Nanobody variants against gliding motility protein GldC

A phenylalanine on a helix, offering an aromatic ring among largely polar neighbours, was the most distinctive residue of this site on gliding motility protein GldC from Cytophagales.

The target sequence, possibly one domain of the protein: MKESNIRIKVELDEKSIPEKIFWKADDSDQVGLSETKAFDLNIWDHERKETLRIGLWGKEMTVEEMKFFYIDAIGGIAQNIFTATGDEKMASEIHKMCQKLSDHVKETTNKGK

The starting nanobody (VHH): EVQLVESGGGLVQPGGSLTLSCAASGSTIRSYDLAWYRQAPGKKRELVAGINTNGSTGYMDSVKGRFTISRDNAKNSVYLQMNSLRAEDTAVYYCTAVIWDRRDPDLLIYWGQGTLVTVSS

A model of the two together, with the target as the first chain:
């Protein structure tokens, strides 16, 4: 039997607020732990038939970075849906939404300047 | 952009085996999700098998246990091993590569030209 581990380490401050986040995937080319500012896990609960979500971000993750992070994440889900199911309609709708969200972020960034 | 060329199709008897290959050029496939689709005459194109960048695979129910998708990023190729072939597997088989890139607003889907598989006694 083969196994592969994915590890996430969260360093907390004295008020238990996330300070630093590190990760390592055994199947990657990483030499050691890599630092990140945010992650969002979606875990299928087979018994309850529902998706558990675990999302965390550190103090240094900016609002703009959070917006791009989630747009990227949503776009990746569209790709996964197409690959796993062949449902082009679902993938196309999500892709269109991601384009609208990206345009919205660009507009509000320019306006706020 | 990536170009995909399928090969390995042909005529085979029921119960036989066939290996389809898809060679990619123009770009490495390392970052692409890959899949095989098929289309029989008068039918809609359907997903046969898919494999993501991390090696997770999915199969349509009628081919589970008979077909195996694999990828070789070093050879820039994706394969479909087809065993225990049936007449209903007769179709044109297409290789696909899919990527979404935030810098390019379109979901990019690339298709090969197809290779014909005929299963007949």
């Amino acid at each position: 039997m083969k196994e592969s581990n994915i590890r996430i380490k969260v360093e907390l401050d004295e008020k238990s607020i996330p300070e630093k986040i590190f990760w390592k995937a055994d199947d990657s080319d990483q030499v050691g732990l890599s630092e990140t500012k945010a992650f969002d896990l979606n875990i299928w609960d087979h018994e309850r038939k529902e998706t558990l979500r675990i999302g965390l971000w550190g103090k240094e993750m900016t609002v703009e970075e959070m917006k791009f992070f989630y747009i990227d994440a949503i776009g990746g889900i569209a790709q996964n849906i197409f690959t796993a199911t062949g449902d082009e309609k679902m993938a196309s709708e999500i892709h269109k939404m991601c384009q609208k969200l990206s345009d919205h972020v660009k507009e509000t960034t320019n306006k706020g300047k | 952009e990536v170009q995909l060329v399928e090969s390995g199709g042909g005529l085979v008897q029921p119960g036989g085996s066939l290996t389809l290959s898809c060679a990619a050029s123009g770009s490495t496939i390392r970052s692409y999700d890959l899949a095989w689709y098929r289309q029989a005459p008068g039918k809609k194109r359907e997903l046969v098998a898919g494999i993501n960048t991390n090696g997770s695979t999915g199969y349509m129910d009628s081919v589970k246990g008979r077909f195996t998708i694999s990828r070789d990023n070093a050879k820039n190729s994706v394969y479909l091993q087809m065993n225990s072939l049936r007449a209903e597997d007769t179709a044109v088989y297409y290789c696909t590569a899919v990527i979404w890139d935030r810098r390019d607003p379109d979901l990019l889907i690339y298709w090969g030209q197809g290779t014909l598989v005929t299963v007949s006694s």

Residues are numbered sequentially along each chain, not by an antibody scheme. Every structure described here, and every gain or loss, was a computational estimate rather than a measurement.

In the starting model, the target's Phe82 lay against the binder's Tyr37, Val98 and Ile109. Asp33 in CDR1 hydrogen-bonded to target Gln79 and Thr83, while framework Leu47 rested on target Thr85 and Gly86. In CDR3, Trp100 lay across target Asp72, Gly75, His95 and Cys98, and Arg102 formed a salt bridge with that same aspartate. Each trial modified the current lead, meaning the best design up to that point.

1. V98Q+R102Y was predicted to be strongly deleterious. Binder Val98 had sat against target Gln79 and Phe82, and Arg102 against target Phe68 and Asp72. The variant could not be placed reliably, so its contacts were unknown. A polar amide beside the aromatic ring and the loss of a charge pair were both plausible costs.

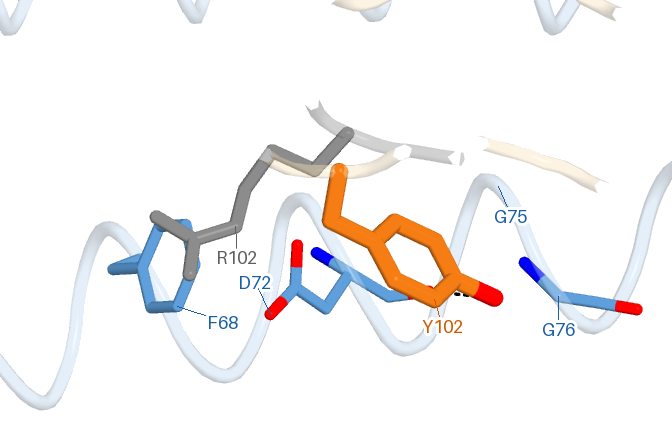
R102Y is shown near target Phe68, Asp72, Gly75 and Gly76, with the old side chain in gray, the new one in orange and target residues in blue. Each close-up shows one of several predicted models, with close polar atoms joined by dashes; the description keeps to bonds found in a majority of the models.

2. W100S was also predicted to be strongly deleterious. The binder's tryptophan had covered four target residues, including Gly75, whose lack of a side chain leaves room for a flat ring. No trustworthy pose emerged with serine, which was probably too small to cover that surface.

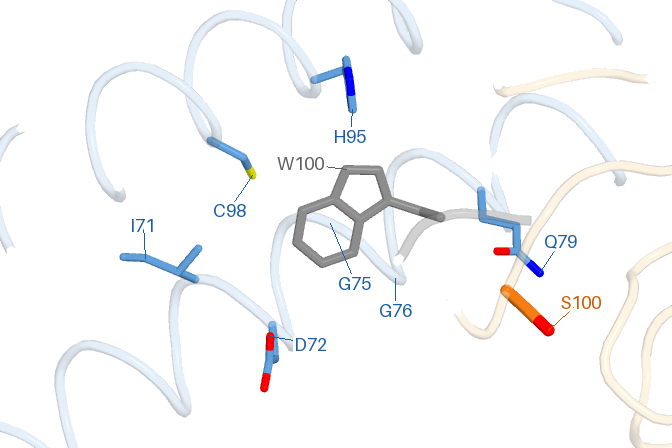
W100S, laid onto the earlier pose, is shown with target residues including Asp72, Gly75, His95 and Cys98.

3. For I99N, the predicted effect was deleterious. Binder Ile99 had only grazed target Gln79, and the variant's placement was uncertain, so contacts did not explain the result. The isoleucine may have helped hold CDR3 in shape.

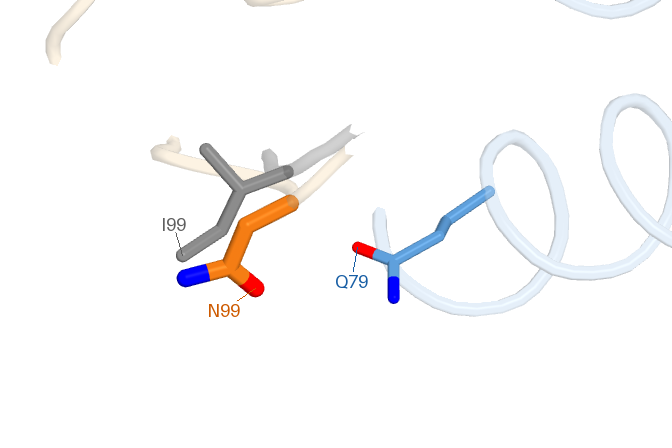
I99N is shown beside target Gln79.

4. D33H+L107Y came out as strongly deleterious in the prediction. Binder Asp33 had hydrogen-bonded to target Gln79 and Thr83, while Leu107 had met target His95 through packing and a backbone hydrogen bond. Either larger ring might have crowded its partners, but there was no dependable pose in which to check.

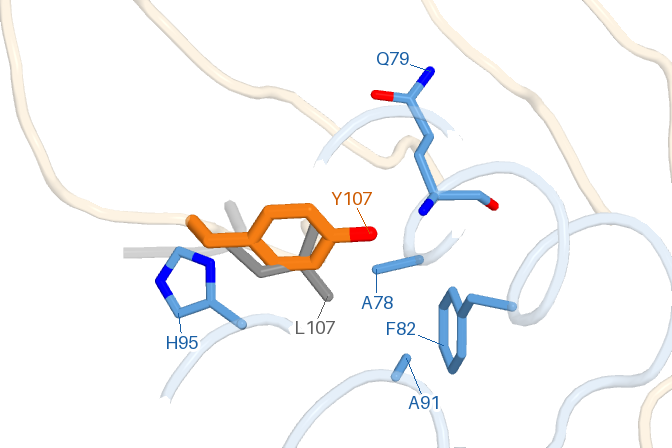
L107Y, laid onto the earlier pose, is shown near target Gln79, Phe82, Ala91 and His95.

5. R102E+L107F was predicted to be deleterious. The binding arrangement was unresolved, but glutamate in place of the binder's arginine would be expected to repel target Asp72. The effect of putting phenylalanine near target His95 could not be separated from that charge reversal.

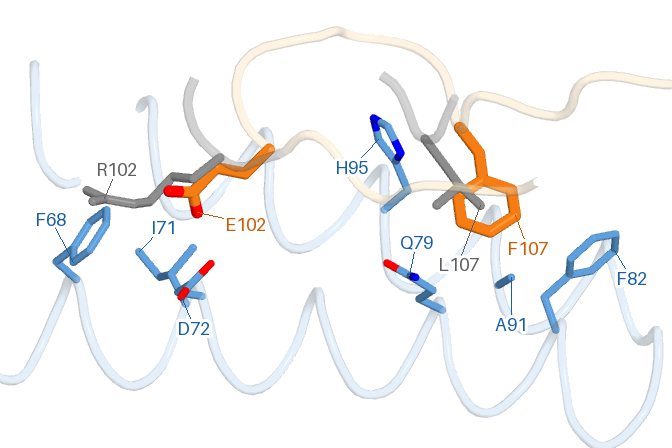
R102E+L107F is shown with target residues including Phe68, Asp72, Phe82 and His95.

6. The prediction for D33Q+I99R was strongly deleterious, and no convincing complex formed in the model. Glutamine lengthened and neutralized the binder side chain that had bonded to target Gln79 and Thr83. Arginine put a charge at a formerly hydrophobic CDR3 position. Either could have been responsible.

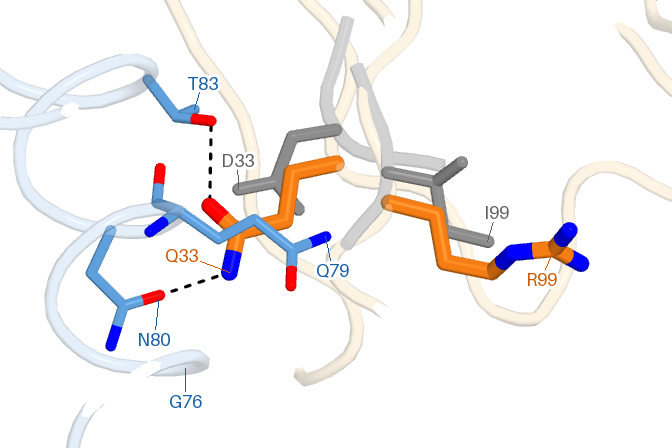
D33Q+I99R is shown with target Gly76, Gln79, Asn80 and Thr83.

7. D33T+L34S had a deleterious predicted effect. The new contacts could not be assigned, but threonine removed the binder carboxylate facing target Gln79 and Thr83. Binder Leu34 had scarcely reached that threonine, and since this position usually points into the nanobody core, serine may have loosened the support for CDR1.

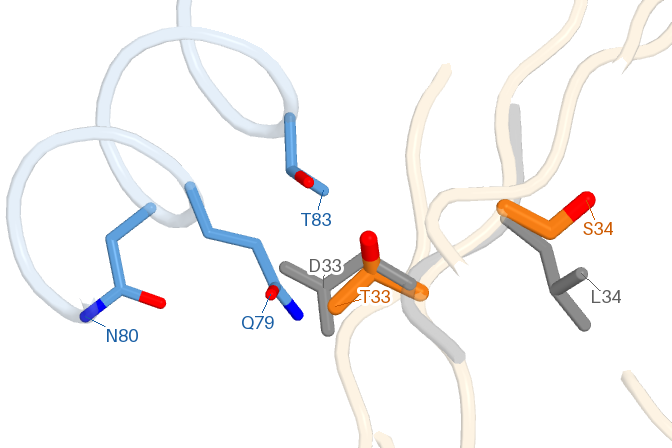
D33T+L34S, laid onto the earlier pose, is shown with target Gln79, Asn80 and Thr83.

8. R102K was predicted to be beneficial, and the variant replaced the starting design as the current lead. Lysine kept the salt bridge and packing with target Asp72 but gave up the contact with target Phe68. Elsewhere, binder Tyr37 gained a hydrogen bond to the backbone of target Phe82, and binder Trp111 settled against the same residue. Keeping the charge on a smaller side chain may have allowed a better seating.

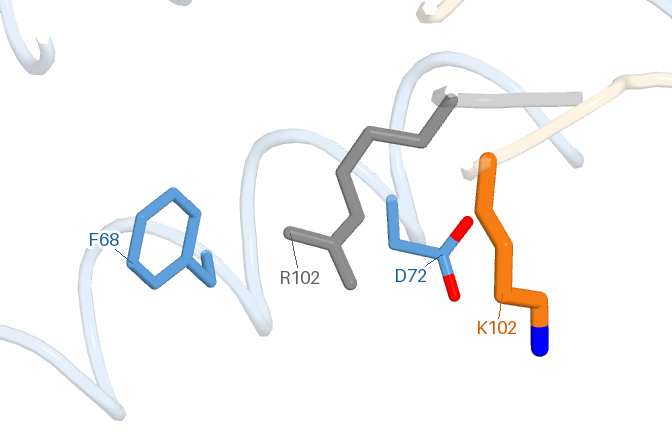
R102K is shown with target Phe68 and Asp72.

9. D33Y was predicted to be strongly deleterious, and the variant had no reliable pose. This single mutation isolated binder position 33, suggesting that a bulky ring could not replace the short hydrogen-bond acceptor beside target Gln79 and Thr83.

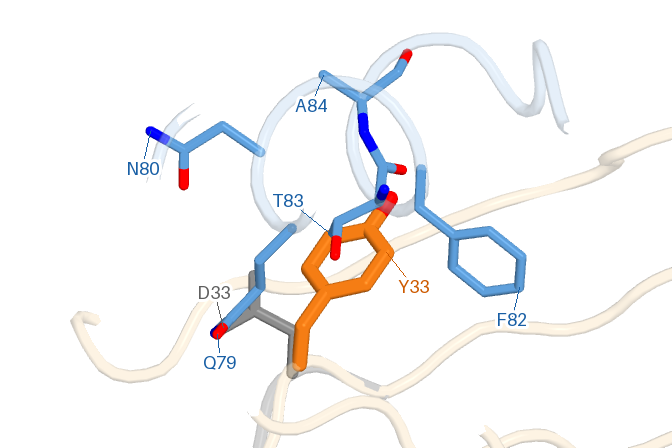
D33Y, laid onto the earlier pose, is shown with target Gln79, Asn80, Phe82, Thr83 and Ala84.

10. N52M+D104E was beneficial in the prediction, and both mutations were carried forward. In CDR2, Asn52 had only brushed target Thr83, whereas methionine lay against target Asn80. Binder Asp104 had no consistent partner, and glutamate just reached target Lys106. Binder Thr96 also joined the packing around target Phe82. Added CDR2 contact and weak charge attraction could each have contributed.

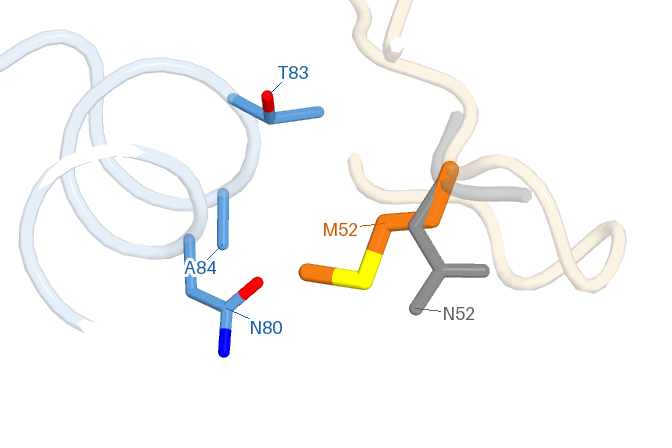
N52M is shown with target Asn80, Thr83 and Ala84.

11. G58A+K102R was predicted to be beneficial, and this variant became the current lead. Binder Gly58 had made no lasting contact, but alanine's methyl group met target Ala84, as binder Leu47 now did too. The restored arginine paired with target Asp72 just as lysine had. The new nonpolar packing was a plausible explanation, although G58A was never tested alone.

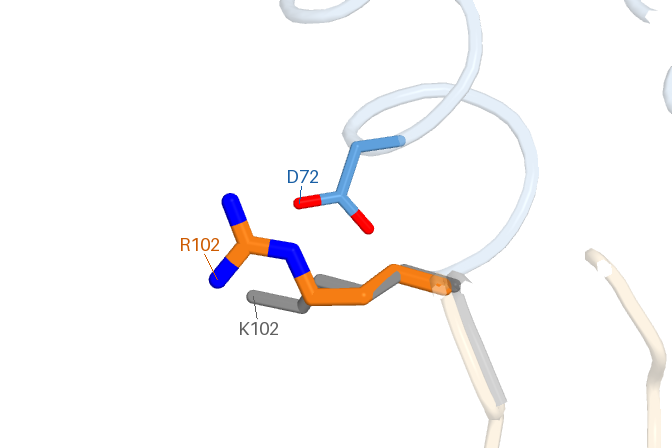
K102R is shown with target Asp72.

12. A deleterious effect was predicted for L107E. The binder's leucine had leaned on target Gln79 and His95, with a backbone hydrogen bond to the histidine, whereas glutamate kept only a marginal contact with His95. Binder Trp100 traded its hydrogen bonds to target Asp72 for contacts with Ile71 and His95, and binder Leu47 lost target Ala84. Removing the leucine's packing seemed to have unsettled CDR3.

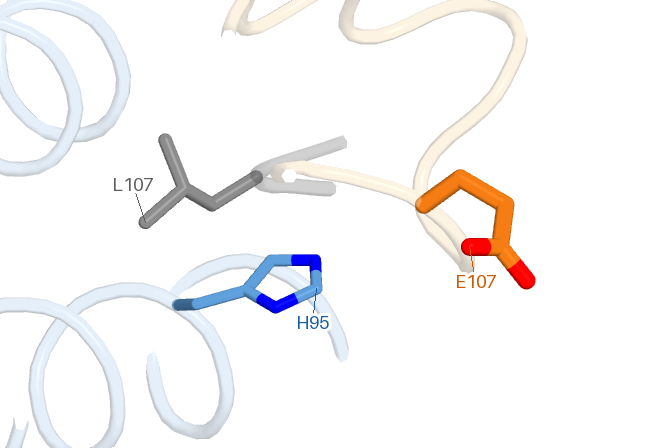
L107E is shown beside target His95, with the old binder laid onto the new pose.

13. I99N, this time in the updated lead, was predicted to be strongly deleterious. Both side chains only skimmed target Gln79, so the direct contact offered no explanation. Binder Met52 and Trp100 gained contacts, but Tyr37 lost its hydrogen bond to target Phe82 and its packing with target Glu88, which also lost a salt bridge to binder Arg45. These distant changes fitted a structural role for the isoleucine.

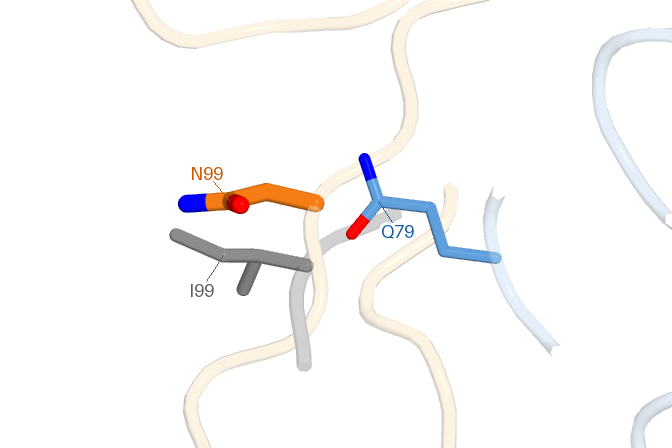
I99N is shown with target Gln79.

14. G50A+I109V was strongly deleterious by prediction. Binder Ala50 pressed against target Thr83, which glycine had hardly touched, and Val109 still contacted target Phe82. However, binder Tyr37 lost its hydrogen bond and packing with that phenylalanine, along with its contact with target Glu88. Adding one methyl group, removing another, or both may have shifted the framework.

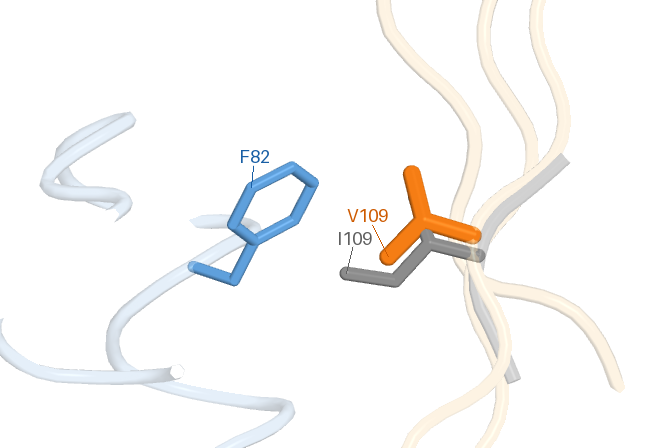
I109V is shown against target Phe82.

15. D33Y, repeated in the current lead, was again predicted to be strongly deleterious. The aspartate had still been bonded to target Gln79 and Thr83, and the tyrosine variant again could not be positioned with confidence. The intervening mutations had apparently not made this position more tolerant.

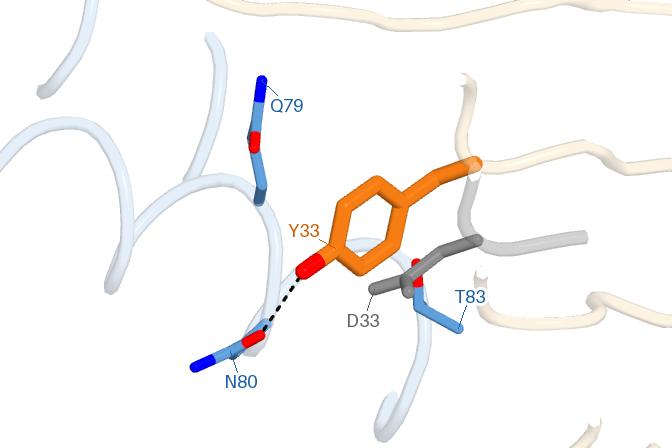
D33Y is shown with target Gln79, Asn80 and Thr83.

16. D33T+A58H was predicted to be strongly deleterious. Binder Thr33 kept hydrogen bonds to target Gln79 and Thr83. Where alanine had simply touched target Ala84, histidine contacted both Thr83 and Ala84 and bonded to their backbones. Despite further gains nearby, binder Tyr37 lost its hold on target Phe82 and Gly86. The new contacts may have come at the expense of the overall fit, though neither mutation could be singled out.

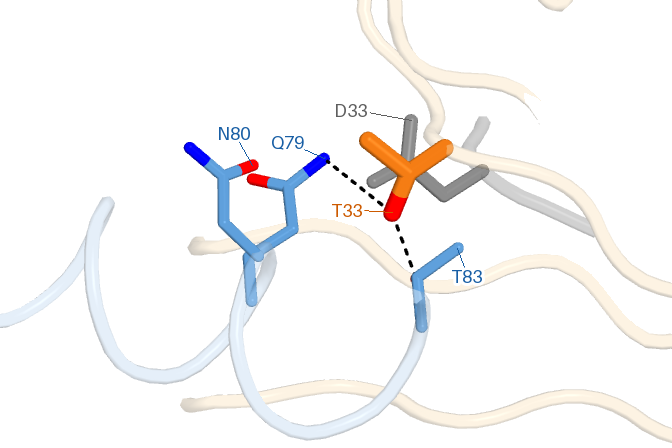
D33T is shown with target Gln79, Asn80 and Thr83.

The best design overall came from trial 11 and was predicted to be far better than the start. It carried N52M+G58A+D104E, with position 102 back to arginine.

Its sequence: EVQLVESGGGLVQPGGSLTLSCAASGSTIRSYDLAWYRQAPGKKRELVAGIMTNGSTAYMDSVKGRFTISRDNAKNSVYLQMNSLRAEDTAVYYCTAVIWDRREPDLLIYWGQGTLVTVSS

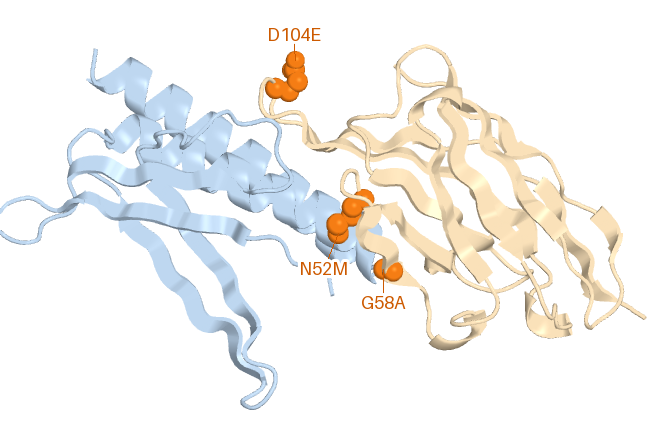
The whole final complex is shown with the target in pale blue, the binder in pale orange and the side chains that differ from the start as orange spheres.

The predictions favored a binder that enclosed target Phe82 with largely nonpolar surfaces, here from Tyr37, Thr96, Val98, Ile109 and Trp111. Tyr37's hydrogen bond to the target backbone was lost in three strongly disfavored variants. They also favored a short acceptor, Asp33, facing target Gln79 and Thr83, a broad ring, Trp100, over target Gly75 and Gly76, and a positive charge at binder position 102 opposite target Asp72.

Around that core, the preferred binder had leucine at 107 against target His95, isoleucine at 99, and modest nonpolar packing from Met52 and Ala58 against target Asn80 and Ala84. The clearest things to avoid were tyrosine at 33, asparagine at 99, serine at 100 and glutamate at 107, along with extra contacts gained while Tyr37 lost its grip on the target.